# Reading the Interface of a STAS Domain Minibinder

The starting design is a 64-residue helical minibinder that lays its first and third helices against a mostly helical face of the target, a STAS domain-containing protein from Actinoallomurus.

Target sequence: MVKDLDVDVTDVSGPIAVLTVKGELNLYTSGGFRTAVRGAGGHGHPHLILDVSGVPFCDSSGLSALIMLHRWAGEAGGSFTLAAVPDRMARLLQMSGVDQTIPIQPTVREALERHPHRGDRTSAPQG

Starting design: SLVELMIRFMKRIAGRRFEHILRRYERELRRRVADLDEDSEEAENVVARVFSEFHEEVMEAAQQ

Predicted starting complex, target first:
């Protein structure tokens, strides 16, 4: 059976992993989405950038999943950033105020370039 | 906690305009998780469902 939503690790840059999501975030897919992201994250790259350019539809089930993933990543000592958010999803995030909590960048490239841990080989303390 | 986090977002979504909806769902959320281990997967799923129901009700009300 063809899946409605896929999550893949498409880049790794030190402690940062880029996860690419394709499909719709809805009631049917949001549970599997949470599981897939948690399973793909956390193996030496606690900082996650989620490329959602391939996610044309997101509803309240998707929204709650994003909130939970952001909390999960932060509790694990990492972070959770959205990149390339389509216009419809961006309006949902703005209306809910989630855009004020979850970092959002226009592109994966900008998310990587502006990331606090870009270029770090580790999250070593500054002397 | 997860419950407090979701209530915070519910407050942002409701604003002052839909405070009456917020109060009902906040009470319902706390009631539904009272019988659950708040750290459990079951509690997470309940919280997600209540949040989604709340969000859709507010969005519907805002269109009326």
């Amino acid at each position: 059976m063809v899946k409605d939503l896929d999550v893949d690790v498409t880049d790794v840059s030190g402690p940062i992993a880029v996860l690419t999501v394709k499909g719709e975030l809805n009631l049917y897919t949001s549970g599997g989405f949470r599981t897939a992201v948690r399973g793909a994250g956390g193996h030496g790259h606690p900082h996650l950038i989620l490329d959602v350019s391939g996610v044309p539809f997101c509803d309240s089930s998707g929204l709650s999943a994003l909130i939970m993933l952001h909390r999960w990543a932060g509790e694990a000592g990492g972070s959770f950033t959205l990149a390339a958010v389509p216009d419809r999803m961006a309006r949902l995030l703005q209306m809910s105020g989630v855009d004020q909590t979850i970092p959002i960048q226009p592109t994966v490239r900008e998310a990587l370039e502006r990331h606090p841990h870009r270029g770090d080989r580790t999250s070593a303390p500054q002397g | 906690s997860l419950v407090e986090l979701m209530i915070r977002f519910m407050k942002r979504i409701a604003g002052r305009r839909f405070e009456h909806i917020l109060r009902r769902y906040e009470r319902e959320l706390r009631r539904r998780v009272a019988d659950l281990d708040e750290d459990s997967e079951e509690a997470e799923n309940v919280v997600a469902r209540v949040f989604s129901e709340f969000h859709e009700e507010v969005m519907e009300a805002a269109q009326q």

On binder helix 1, Leu2, Leu5, Met6, Phe9 and Ile13 cover a strip including target Ile67, Arg71, Ser96 and Val98. On helix 3, Glu44 pairs with target Arg34 and Arg38, while Val47, Phe51 and His55 rest against target Met68, Leu63 and Ser60, respectively.

All structures and binding outcomes here are computed, and none has been checked by measurement. Each mutant is built on and compared with the reference, the best design so far. Its changes carry forward only where stated.

## Mutant 1

Q: Is a gain, a loss or no change predicted from E4D with S52A?

A: Essentially no change. Binder position 4 has no steady contact as Glu or Asp, and position 52 only grazes target Ser60 and Ser61 as Ser or Ala. Little seems at stake in shortening either.

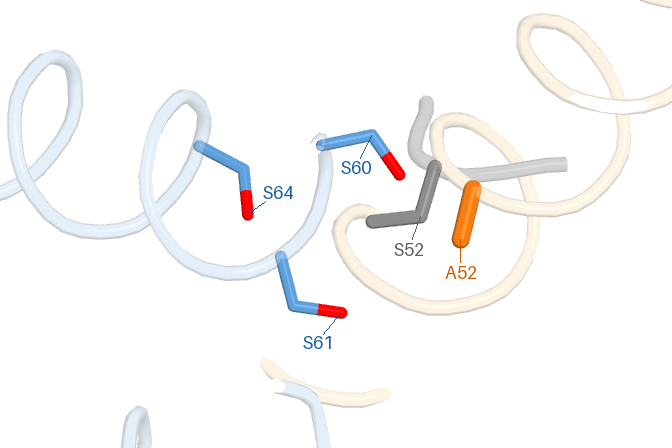
S52A beside target Ser60, Ser61 and Ser64, with the old side chain gray, the new one orange and target residues blue. Here and below, any dashes link polar atoms that lie close in one sampled model; the text goes by what most predictions agree on, which may be fewer bonds.

## Mutant 2

Q: For the E44D and E56S mutant, which way does predicted binding move?

A: Sharply downward. Asp44 keeps the salt bridge to target Arg34 but loses the one to Arg38, along with packing on Met68. Ser56 merely brushes target Ser60. The shorter reach at 44 is the likelier cause, suggesting that charge alone is insufficient.

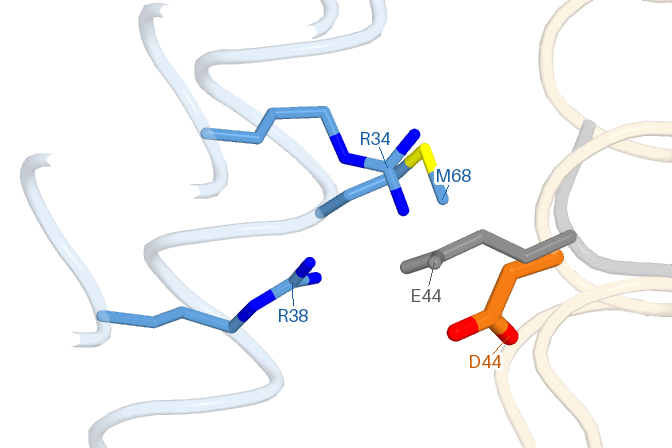
E44D with target Arg34, Arg38 and Met68.

## Mutant 3

Q: Are I13V and V47T likely to strengthen binding?

A: No, they are predicted to weaken it greatly. Val13 still meets target Ser96 and Thr47 still meets target Met68, so the contacts leave the loss unexplained. A smaller side chain at 13, or a hydroxyl against greasy methionine, may fit less well.

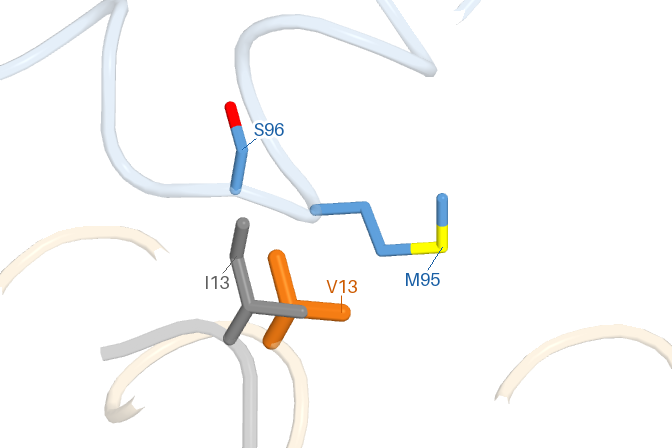
I13V with target Met95 and Ser96.

## Mutant 4

Q: Does the S1Q and R12S mutant retain less predicted affinity than the reference?

A: Yes, it retains less. Binder position 1 skims target Arg71 either way. Arg12 lightly touches target Ser96, Gly97 and Gln100, whereas Ser12 hydrogen-bonds to the Ser96 backbone. The decline has no evident cause in these contacts.

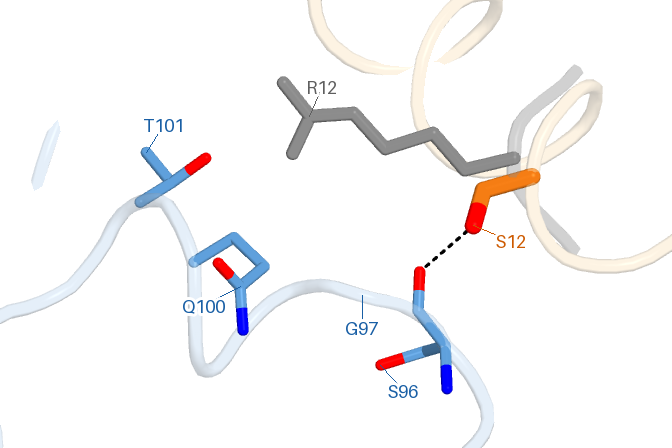
R12S with target Ser96, Gly97, Gln100 and Thr101.

## Mutant 5

Q: If the reference acquires D35G and A48E, where would predicted binding go?

A: Upward. Ala48 hardly reaches target Ser64 and Met68, but Glu48 forms a salt bridge with target Arg34, hydrogen-bonds to Ser30 and packs against Ser61. Binder loop position 35 has no lasting contact, so the carboxylate's fit to this polar patch probably explains the gain. Both changes enter the reference.

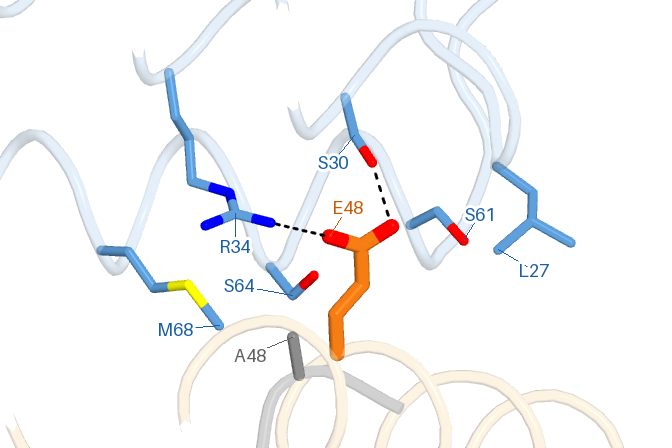
A48E with target Ser30, Arg34 and Ser61.

## Mutant 6

Q: Should L5H with E48R bring a predicted gain, loss or no change?

A: A loss. His5 keeps leucine's packing on target Ile67 and Arg71, adding hydrogen bonds to His70 and the Ile67 backbone. Arg48 lies against target Leu27 and Ser61 but gives up the Ser30 and Arg34 bonds. Reversing the charge near an arginine plausibly outweighs the additions.

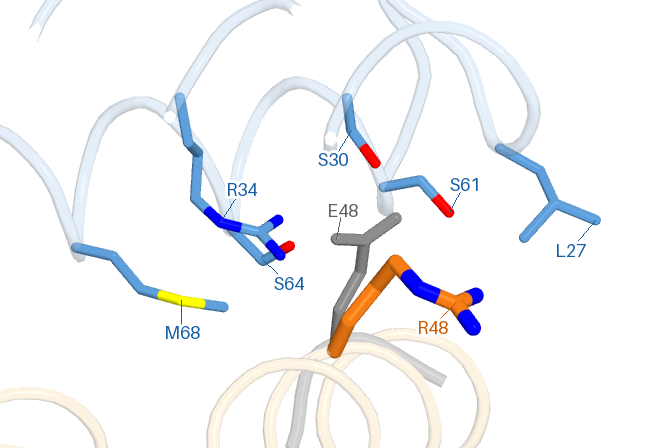
E48R with target Leu27, Ser30, Arg34 and Ser61.

## Mutant 7

Q: In which direction do L2Y and E48S shift predicted binding?

A: Downward. Tyr2 stays on target Arg71, adding Met68 packing and a hydrogen bond to Arg38. Ser48 bonds to target Ser64 in place of Ser30 and Arg34. The missing salt bridge may be responsible, although binder Arg8 also sits near the like-charged target Arg71.

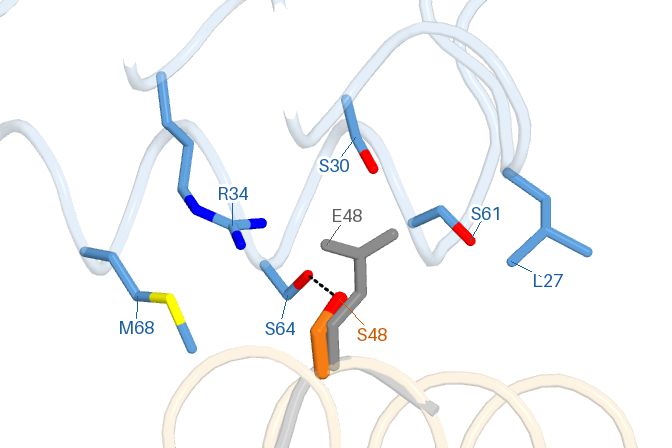
E48S with target Ser30, Arg34 and Ser64.

## Mutant 8

Q: Is L2A with E48N likely to tighten binding?

A: No, a large loss is predicted. Ala2 still touches target Arg71, with less nonpolar surface to offer. Neutral Asn48 hydrogen-bonds to target Ser64 and leaves Ser30 and Arg34 behind. Either change could be costly.

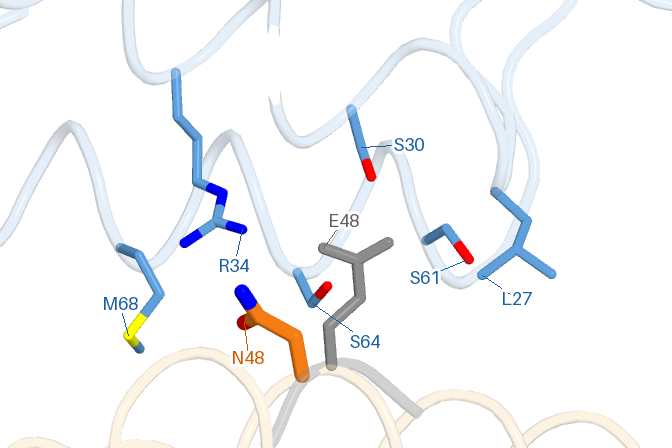
E48N with target Ser30, Arg34 and Ser64.

## Mutant 9

Q: Is the L2A and E48D mutant expected to hold less affinity than the reference?

A: Yes, much less. Asp48 preserves the salt bridge to target Arg34 and bonds to Ser30, Ser61 and Ser64. However, Ala2 scarcely reaches target Arg71, and binder Val47 loses its packing on target Met68. Since Mutant 8 shares L2A, suspicion falls on trimming Leu2, though that change is never tested alone.

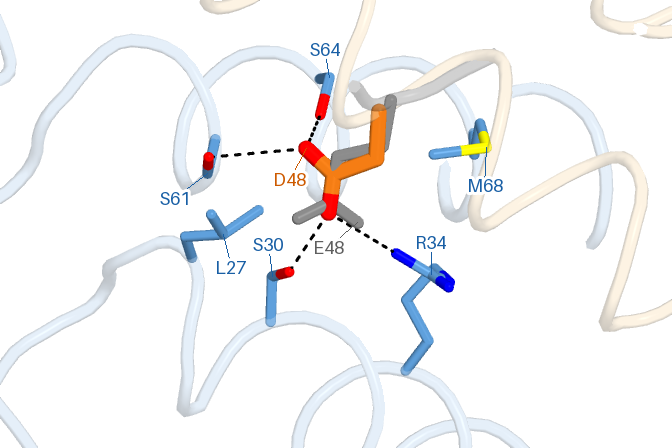
E48D with target Ser30, Arg34, Ser61 and Ser64.

## Mutant 10

Q: Suppose the reference takes on S1Y and S52Y. Which way would binding move?

A: Downward, by prediction. Binder position 1 still only grazes target Arg71. Ser52 hydrogen-bonds to target Ser60 in this reference, whereas Tyr52 just brushes Asp59, Ser60 and Ser61. Since alanine was tolerated earlier, bulk may matter more than the lost bond.

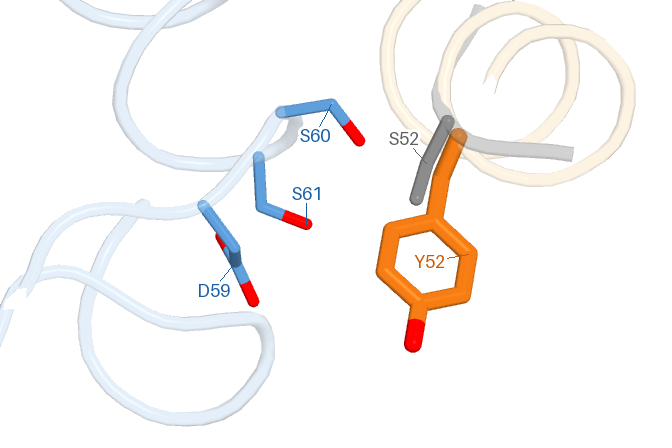
S52Y with target Asp59, Ser60 and Ser61.

## Mutant 11

Q: What is the prediction for M59R: gain, loss or no change?

A: No real change. Binder Met59 packs against target Met95, while Arg59 only skims target Leu92. That methionine contact appears dispensable, or is offset by small hydrogen-bond shifts elsewhere.

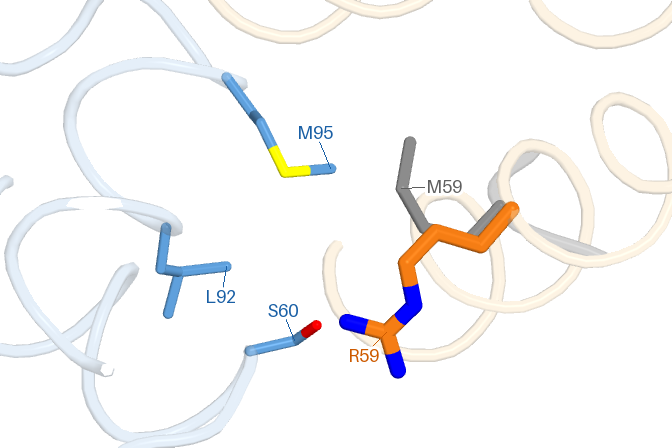
M59R with target Ser60, Leu92 and Met95.

## Mutant 12

Q: For F9A with E44F, what is the direction of any predicted change in binding?

A: Steeply downward. The mutant has no reliably modelled binding position, so its contacts are unknown. It removes both the ring lying on target Ile67, Val98 and Thr101 and the charge pairing with Arg34 and Arg38. Their shares of the loss cannot be separated.

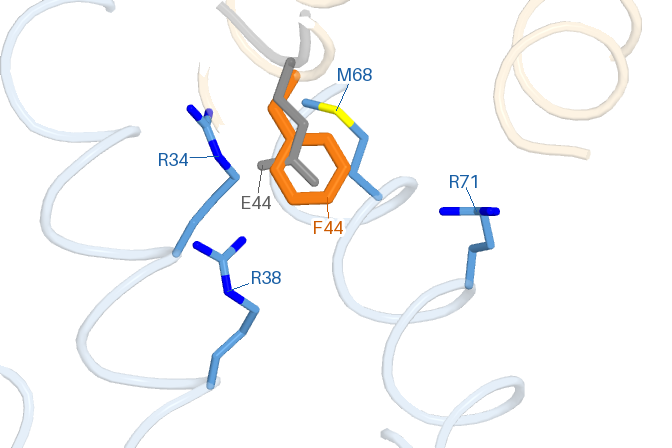
E44F with target Arg34, Arg38, Met68 and Arg71.

## Mutant 13

Q: Are D39H and E56D likely to improve binding?

A: No, they are predicted to be neutral. In a binder loop, His39 grazes target Glu75 as well as the Arg71 that aspartate brushes. Asp56 turns a faint touch on target Ser60 into a hydrogen bond. Such peripheral contacts may gain little over contact with water.

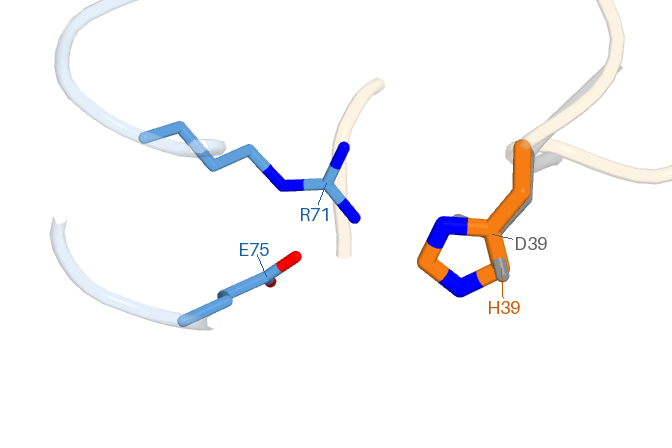
D39H with target Arg71 and Glu75.

## Mutant 14

Q: Does the F9L and F51L mutant keep less computed affinity than the reference?

A: Yes, far less. Leu9 holds target Ile67 but loses Val98 and Thr101, while Leu51 holds target Ser64 but loses Leu63. Leucine is hydrophobic too, so the rings' size and shape probably matter at one or both positions.

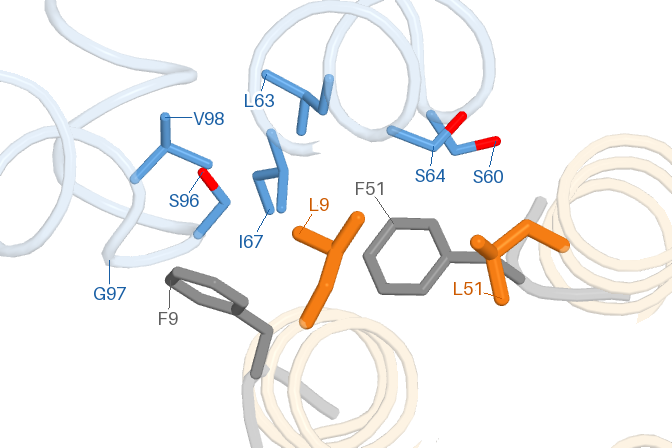
F9L and F51L with target Leu63, Ser64, Ile67 and Val98.

## Mutant 15

Q: Were the reference to gain M6F and V47I, how would predicted binding respond?

A: It would rise. Phe6 keeps methionine's contacts with target Ser64 and Ile67 and extends to Met68. The larger Ile47 stays on target Met68, which binder Leu2 now also reaches. Fuller nonpolar cover of that methionine is a plausible joint explanation. Both changes join the reference.

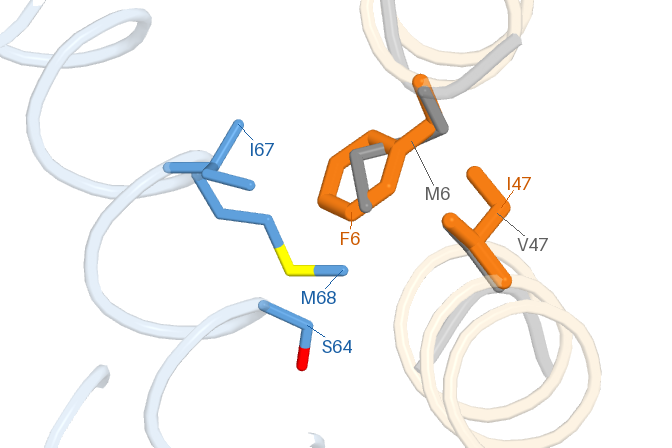
M6F and V47I with target Ser64, Ile67 and Met68.

## Mutant 16

Q: Gain, loss or no change in predicted binding from I13L and E44Q?

A: A large loss. Leu13 packs on target Ser96 as isoleucine does. Gln44 still lies on target Met68 but replaces the Arg34 and Arg38 salt bridges with a hydrogen bond to Arg34. Binder Glu41 now pairs with that arginine, apparently without compensating. Lost charge is the likelier cause, though altered branching at 13 may contribute.

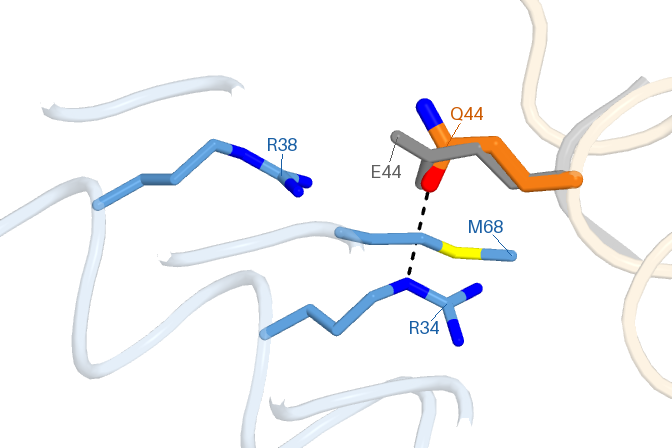
E44Q with target Arg34, Arg38 and Met68.

## Mutant 17

Q: Which direction does computed binding take with F9D and E48V?

A: Far downward. Asp9 hardly touches target Ile67 and loses Val98 and Thr101. Val48 packs on target Ser61 and Met68 but cannot make glutamate's polar bonds. Both seem mismatched, putting charge by a greasy patch and hydrocarbon by a polar one.

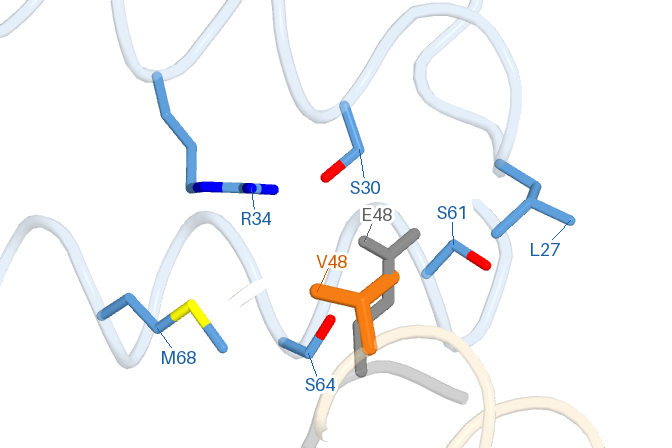
E48V with target Ser30, Arg34, Ser61 and Met68.

## Mutant 18

Q: Is S40T likely to strengthen binding?

A: No, it is probably neutral, as modelled. This binder loop position makes no steady contact with the target before or after, so the added methyl has little to act on.

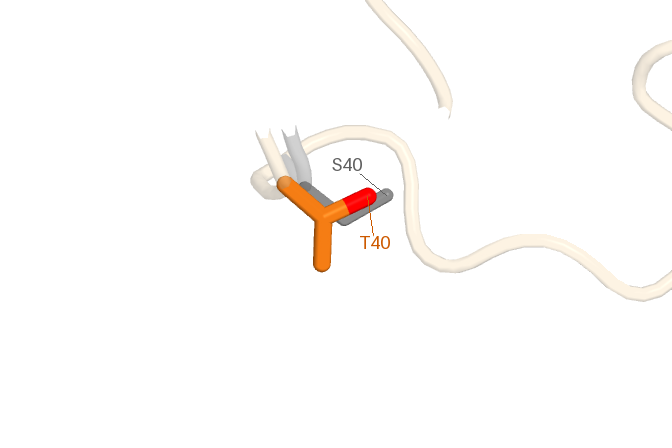
S40T, with no target residue near enough to draw.

## Mutant 19

Q: Does the H55W mutant retain less predicted affinity than the reference?

A: No, it holds more. His55 rests only on target Ser60, while Trp55 also reaches Leu63, Leu92, Met95 and Ser96. This lone change earns the credit, probably because its broad ring covers a largely hydrophobic patch. It becomes the reference.

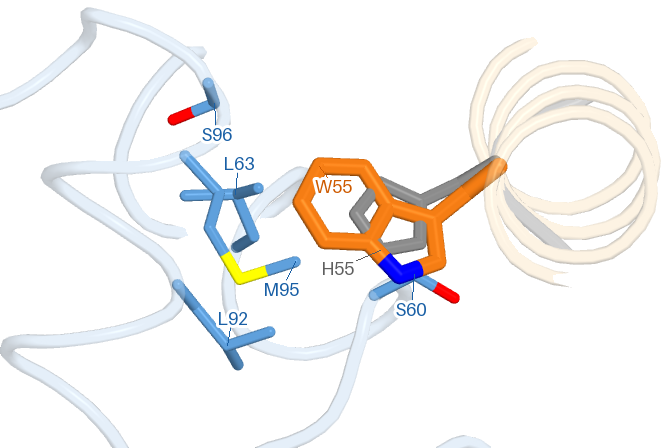
H55W with target Ser60, Leu63, Leu92, Met95 and Ser96.

## The final design

Mutant 19 is the best overall, carrying M6F, D35G, V47I, A48E and H55W. It is predicted to bind far better than the starting design, with a confidently modelled interface.

Final design: SLVELFIRFMKRIAGRRFEHILRRYERELRRRVAGLDEDSEEAENVIERVFSEFWEEVMEAAQQ

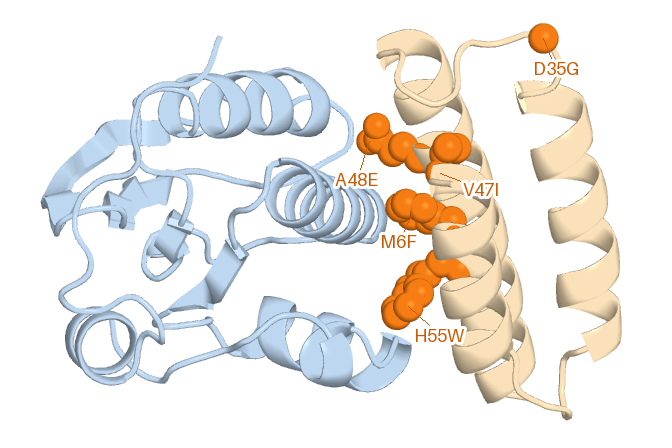
The final complex, with the target pale blue, the binder pale orange and side chains that differ from the start as orange spheres.

## What this target wants

The predictions favor large hydrophobic side chains on the target's nonpolar surface: binder Phe6 and Ile47 on target Met68, Phe9 on Ile67 and Val98, Phe51 on Leu63, and Trp55 by Leu92 and Met95. Binder Leu2, Leu5 and Ile13 flank this core. The predictions also favor glutamate at binder 44, bridging target Arg34 and Arg38, and at 48, meeting Arg34 and nearby serines.

They argue against shortening or neutralizing those glutamates, reversing the charge at 48, shrinking the hydrophobic side chains or making them polar, and adding bulk at 52. Most of this evidence comes from paired changes, so individual roles remain inferences. Binder positions 4, 39, 40, 56 and 59 appear tolerant of at least some substitutions, and extra hydrogen bonds are no guarantee of better predicted binding.